# Reading the interface between a minibinder and a bacterial DUF2004 protein

The target is a bacterial DUF2004 domain-containing protein.

Target sequence: MKYKLPYFEEIDLNQLEEYYNVEIENKSHKIGIDLNFKTKKIEAQLFDKVKKIIENIELEDSKNRTYITSDFKDENGDTVKEYLEFHIEELAEELSGIVNFEDKSNSPEKQLLEKLKLGRIGFYPDGKYGTDSFIVFDYIVDRELSDQIIVVNVDKEGKLINLAWES

Starting binder sequence: MSEERFQRILEELLSEFRELLRDSGDPERAEEDIYPFLRNFANRVNSRKPRREGGFSFRTLDRMLEELHQYLAEQA

Here is the predicted structure of the unmutated complex.
């Protein structure tokens, strides 16, 4: 079965490659989208879910930003705070072009949080690597300044699994 | 992640993968298990990662998978 997927054109659902990727532009920054498989065949219903996400990237980005800010504001949340603290403590000089450390009204942490942007969407529709993550959203501060990312893991029903600080 | 850290983790990965191959006795059998092997390995590495460092990303898993594919090709 040939499946028409935005940006990827036609994909044969009965002869899958292990990996597909494209790069798109969204509001003047680039987003990588990749598809990852461990099998050669997949049901069209899983690709319907992939298609829906790809067609609604701005909505998904908005949802994910709420998850990220909620973790930052949560007294017991540590993922986003640790990520931001690392950048401020270890990369302050590199970040001086995008963070104003003299700003009295907006902390360095909040400034960095506002700079986070969606850099990559990875789909793992058949559970490659044994993960429950159907979608992995990678958020970055700046591709050239940091290789550290905030990751939003989402299952096939669209439910948040967790946030992670990865590299 | 730093190239130094990647190479240390890669050495550990290959050591464990050689044990998988030895225990299975069949490279085709080991290839069928490669993805859950990588997941389990990554979980163990993440459970002991340094405090001020990000966990094992899916992009790093992809890189490790490529190394395992290359290793298997060299055993043929």
């Amino acid at each position: 079965m040939k499946y028409k997927l935005p940006y990827f054109e036609e994909i044969d659902l009965n002869q899958l490659e292990e990996y597909y990727n494209v790069e798109i532009e969204n509001k003047s920054h680039k987003i990588g989208i990749d598809l990852n498989f461990k099998t050669k065949k997949i049901e069209a219903q899983l690709f319907d879910k992939v298609k829906k996400i790809i067609e609604n990237i701005e909505l998904e980005d908005s949802k994910n930003r709420t998850y990220i800010t909620s973790d930052f504001k949560d007294e017991n949340g540590d993922t986003v705070k640790e990520y931001l603290e690392f950048h401020i403590e270890e990369l302050a000089e590199e970040l001086s072009g995008i963070v104003n450390f003299e700003d009295k009204s907006n902390s360095p942490e909040k400034q960095l949080l506002e700079k986070l942007k969606l850099g990559r969407i990875g789909f793992y529709p058949d559970g490659k690597y044994g993960t429950d993550s159907f979608i992995v959203f990678d958020y970055i501060v700046d591709r050239e300044l940091s290789d550290q990312i905030i990751v939003v893991n989402v299952d096939k029903e669209g439910k948040l699994i967790n946030l992670a600080w990865e590299s | 992640m730093s190239e130094e850290r990647f190479q240390r983790i890669l050495e550990e990965l290959l050591s464990e993968f050689r044990e998988l191959l030895r225990d299975s006795g069949d490279p085709e059998r080991a290839e069928e298990d490669i993805y859950p092997f990588l997941r389990n390995f990554a979980n163990r590495v993440n459970s002991r990662k340094p405090r001020r460092e990000g966990g094992f990303s899916f992009r790093t898993l992809d890189r490790m998978l490529e190394e395992l594919h290359q290793y298997l090709a060299e055993q043929a």

Every structure here, and the effect of every sequence change, comes from prediction rather than measurement.

## Helices 2 and 3 around target Y129

Step 1 makes the binder replacement Y35N, which is likely to be highly detrimental to binding relative to the starting design, our first reference. From helix 2, Y35 hydrogen-bonds to target E18 and rests against target K38, K128 and Y129. With asparagine, the binder cannot be placed reliably. A short amide probably cannot span the surface that the ring covers, and Y35 stays.

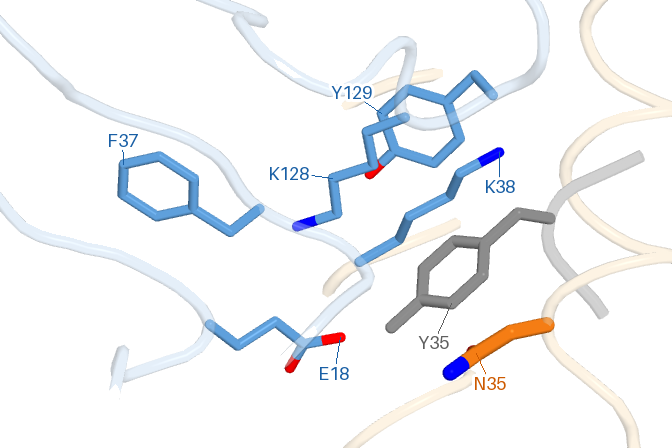
Y35N laid onto the earlier pose near target E18, K38, K128 and Y129, with the old side chain gray, the new one orange and target residues blue. These views use one predicted model apiece and draw its polar contacts as dashes; the text follows the consensus of the predictions, so the two can differ.

Step 2, F58L, appears to boost predicted binding greatly. In helix 3, F58 touches target Y124, Y129, T131 and V136, whereas leucine keeps only Y124 and T131. Elsewhere, binder Y35 settles against target E18, and binder R52 against target F86. The smaller hydrophobic side chain may let the whole binder sit better. This variant becomes the reference.

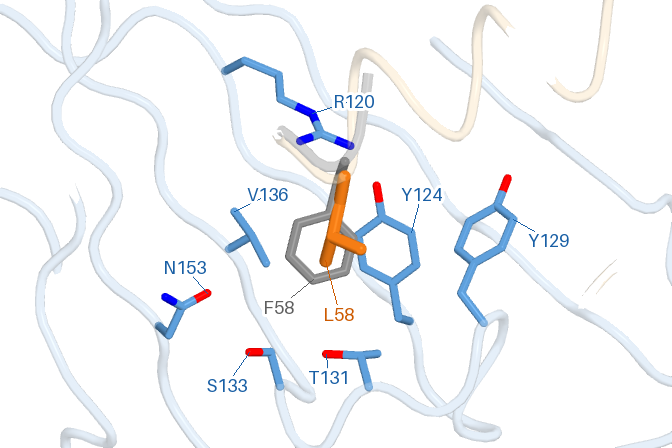
F58L among target Y124, Y129, T131 and V136.

Step 3 combines R39Q and E53R, and computed affinity falls far below the reference. Binder R39 had lain against target Y129, while E53, in the binder's loop, had hydrogen-bonded to target Q148 and S167. The variant has no dependable pose, so the two effects cannot be separated. Both replacements are dropped.

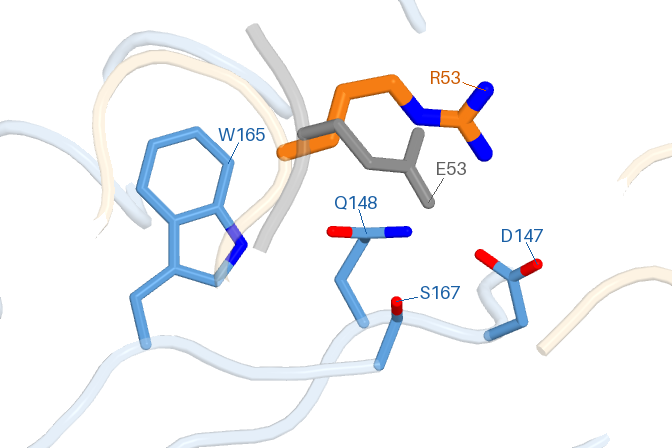
E53R near target D147, Q148, W165 and S167.

Step 4 pairs R59Q with L65R, which is predicted to harm binding severely. Binder position 59 touches target R120 either way. R65 retains leucine's contacts with target E18 and Y129, adding a salt bridge and a hydrogen bond, but brings its positive charge near target K128. That repulsion may outweigh the new bonds, although R59Q could contribute. The reference stands.

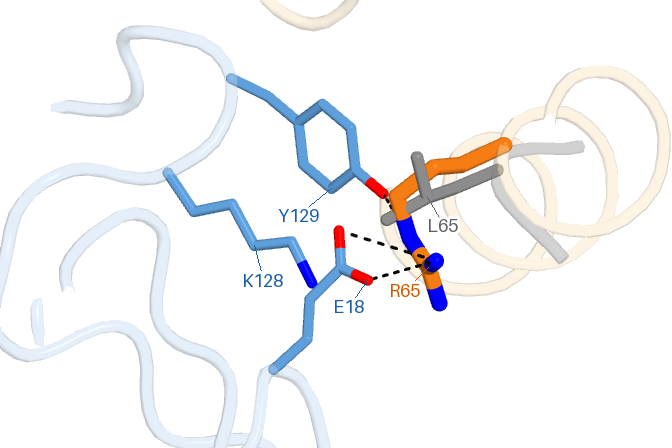
L65R beside target E18, K128 and Y129.

Step 5, S47A with L61M, appears to strengthen modelled binding. Binder position 47 has no lasting target contact in either form, and methionine lies against target Y129 as leucine did, so the contacts do not explain the gain. Alanine might stabilize helix 2, or flexible methionine might fit the ring better. Both enter the reference.

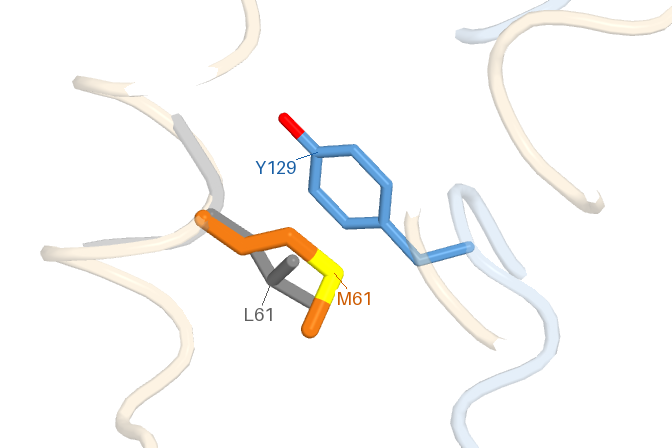
L61M beside target Y129.

Step 6 brings R39T and F56K, and affinity in silico declines sharply. In the reference, R39 touches target Y129 and hydrogen-bonds to the target backbone at Y129 and G130, while binder F56 only grazes target E166 and S167. The variant's placement is too uncertain to interpret, and neither replacement is kept.

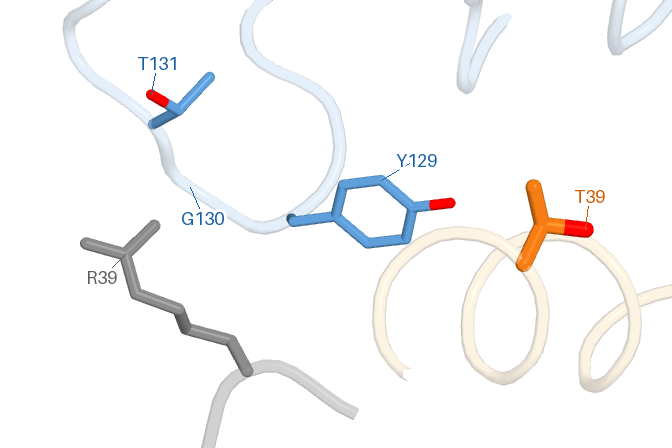
R39T laid onto the earlier pose beside target Y129, G130 and T131.

Step 7 joins R39T to L65F, a combination expected to be very damaging to binding. Threonine preserves the contacts with target Y129 but loses the bond to G130, perhaps for lack of reach. Binder F65 touches target Y129 but no longer E18. Either loss could matter, and the reference is unchanged.

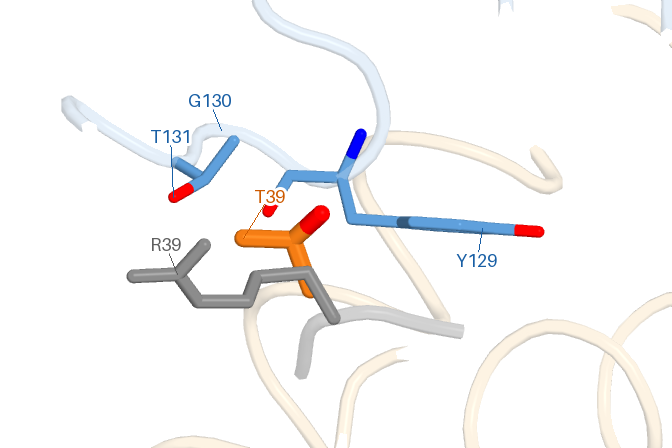
R39T with target Y129, G130 and T131.

## The target's C terminus, E18 and the aromatic patch

Step 8, S57N with L65R, appears to compromise predicted binding badly. Binder S57 pairs backbone to backbone with target S167 and makes a further hydrogen bond to that backbone. Asparagine gives these up for a bond to target E166. Binder R65 again bridges to target E18 while approaching K128. Both replacements are plausible liabilities, and both are discarded.

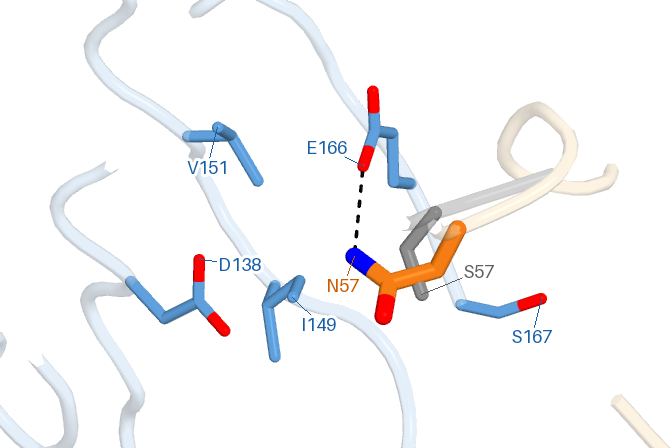
S57N near target D138, I149, E166 and S167.

Step 9 introduces S2N and H69R, and computed affinity drops steeply. Binder position 2 keeps its backbone bond to target D147. Position 69 exchanges histidine's hydrogen bond and packing with target E18 for a salt bridge, and binder Y35 also stops packing there. Close fit around this glutamate may count for more than opposite charge, though H69R is not tested alone. The reference holds.

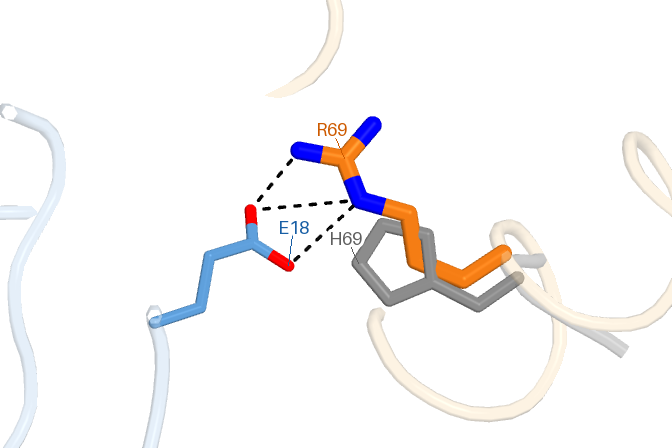
H69R beside target E18.

Step 10, L38I, is predicted to be about neutral for binding. Both isomers lean on target Y129 from helix 2. That tyrosine gains packing from binder L58 and a backbone hydrogen bond from binder M61, but loses binder L65, so the changes may cancel. The reference keeps L38.

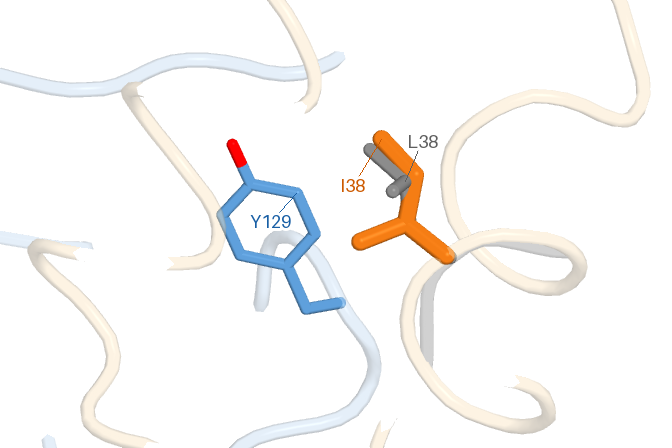
L38I beside target Y129.

Step 11, L58F with H69S, appears to weaken modelled binding greatly. Phenylalanine recovers its contacts with target Y129 and V136, while serine loses histidine's hold on target E18. The result agrees with the preference for leucine in step 2, but H69S may share the cost. Neither is retained.

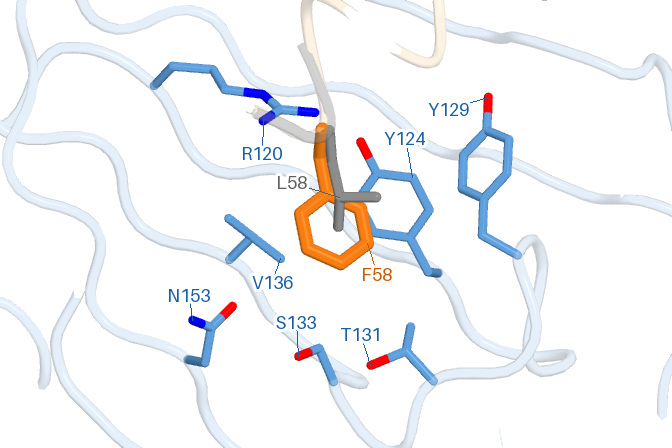
L58F among target Y124, Y129, T131 and V136.

Step 12 makes M1R and L65N, and affinity in silico declines. Binder position 1 trades a backbone bond to target S167 for a salt bridge with target E94. Binder N65 still touches target Y129, but hydrogen-bonds to E18 where leucine packed against it. The new polar contacts seem not to repay what is lost, and the reference remains.

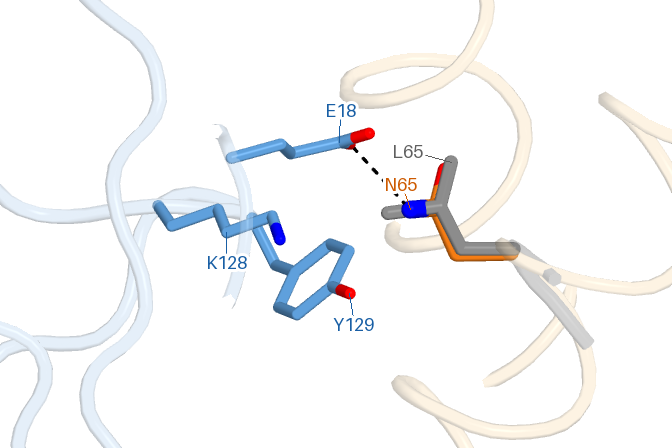
L65N beside target E18, K128 and Y129.

## The binder's loop and its flanking helices

Step 13 combines R39M and E53M, which is predicted to be strongly detrimental to binding. M39 still meets target Y129, but its side chain cannot donate arginine's hydrogen bonds. M53 loses glutamate's bonds to target Q148 and S167 and merely brushes Q148 and W165. Binder G55 also loses its backbone pairing with target W165. With polar anchors missing at both sites, neither replacement can be singled out, and both are dropped.

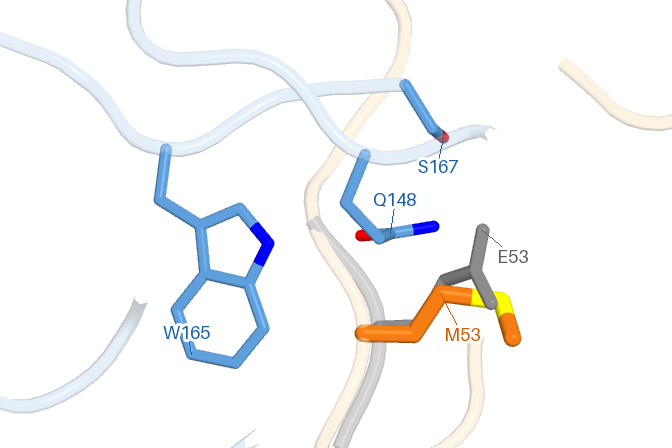
E53M near target Q148, W165 and S167.

Step 14, E53L alone, appears to compromise predicted binding. Leucine removes a negative charge near target D147 and reaches target F86, but forfeits the hydrogen bonds to target Q148 and S167. Binder R39 also loses its bond to target G130. Glutamate's bonds are probably worth more than the repulsion costs, and E53 stays.

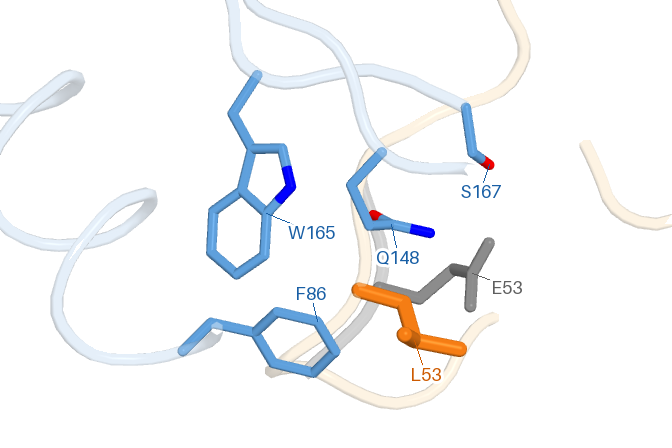
E53L near target F86, Q148, W165 and S167.

Step 15 pairs G54P with M61L, and computed affinity falls far below the reference. Proline lies against target W165, E166 and S167, but glycine's backbone bond to target Q148 disappears. Proline's rigidity and lack of a backbone NH may ill suit this loop. M61L preserves contact with target Y129 while undoing part of step 5, so it may also contribute. Neither is adopted.

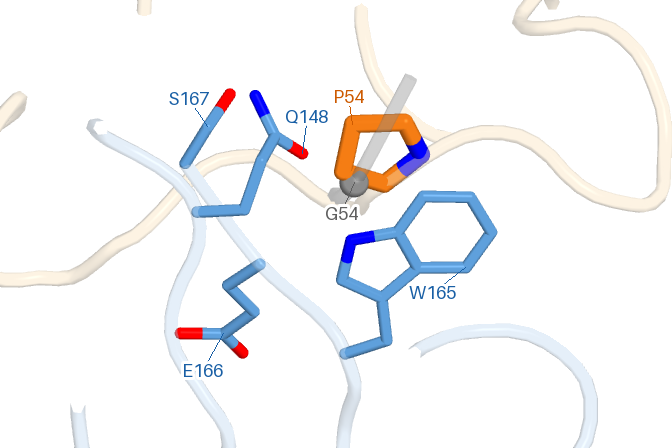
G54P beside target Q148, W165, E166 and S167.

Step 16, R39D with R59N, is expected to impair binding severely. Binder position 59 continues to touch target R120. D39 remains against target Y129 but loses the bonds to the target backbone, plausibly because a short carboxylate cannot donate to carbonyl oxygens. The reference keeps both arginines.

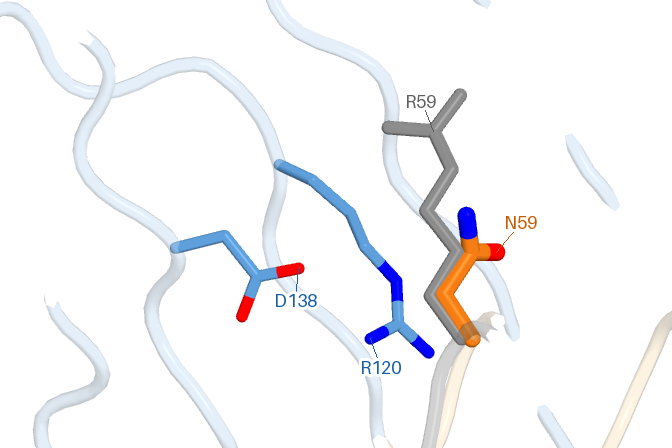
R59N near target R120 and D138.

Step 17, I9L with L38I, appears to boost predicted binding. Binder position 9, in helix 1, has no persistent target contact before or after. I38 rests on target Y129, whose partners shift as in step 10, and binder R39 loses its bond to target G130. Since L38I alone is about neutral, I9L seems to make the difference, by itself or with I38. The contacts do not show how, though packing within the binder is a possibility. Both replacements are kept.

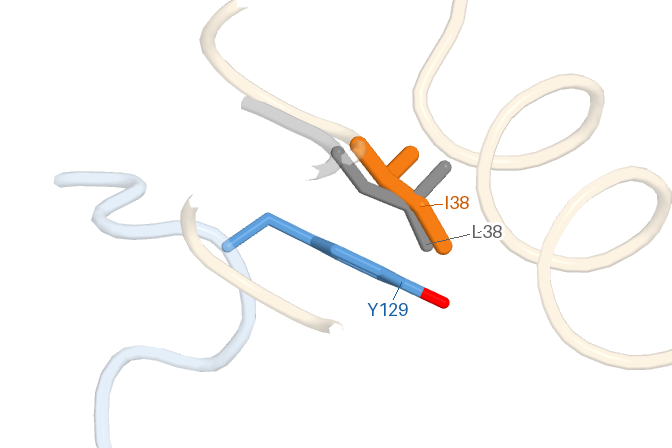
L38I, made together with I9L, beside target Y129.

## The interface as a whole

The best design comes from step 17. It carries I9L, L38I, S47A, F58L and L61M, has a confidently modelled interface, and is predicted to bind far better than the start.

Final binder sequence: MSEERFQRLLEELLSEFRELLRDSGDPERAEEDIYPFIRNFANRVNARKPRREGGFSLRTMDRMLEELHQYLAEQA

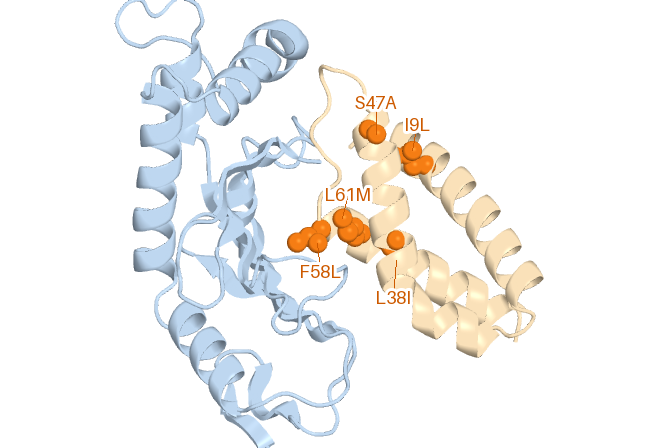
The final complex, with the target pale blue, the binder pale orange and side chains that differ from the start as orange spheres.

The predictions favor a binder that surrounds target Y129 with tyrosine at 35, leucine or isoleucine at 38, arginine at 39, leucine rather than phenylalanine at 58, and a hydrophobic residue such as methionine at 61. Near target E18, they favor keeping binder L65 and H69. Support for R39, L65 and H69 is indirect, because each is only ever replaced alongside another residue.

Along target Q148, W165 and S167, the predictions favor a hydrogen-bonding binder loop, with glutamate at 53 and, less directly, small residues at 54, 55 and 57. They argue against shrinking Y35 to asparagine, making position 53 hydrophobic and, more tentatively, stiffening the loop with proline or giving up a close fit for a new salt bridge.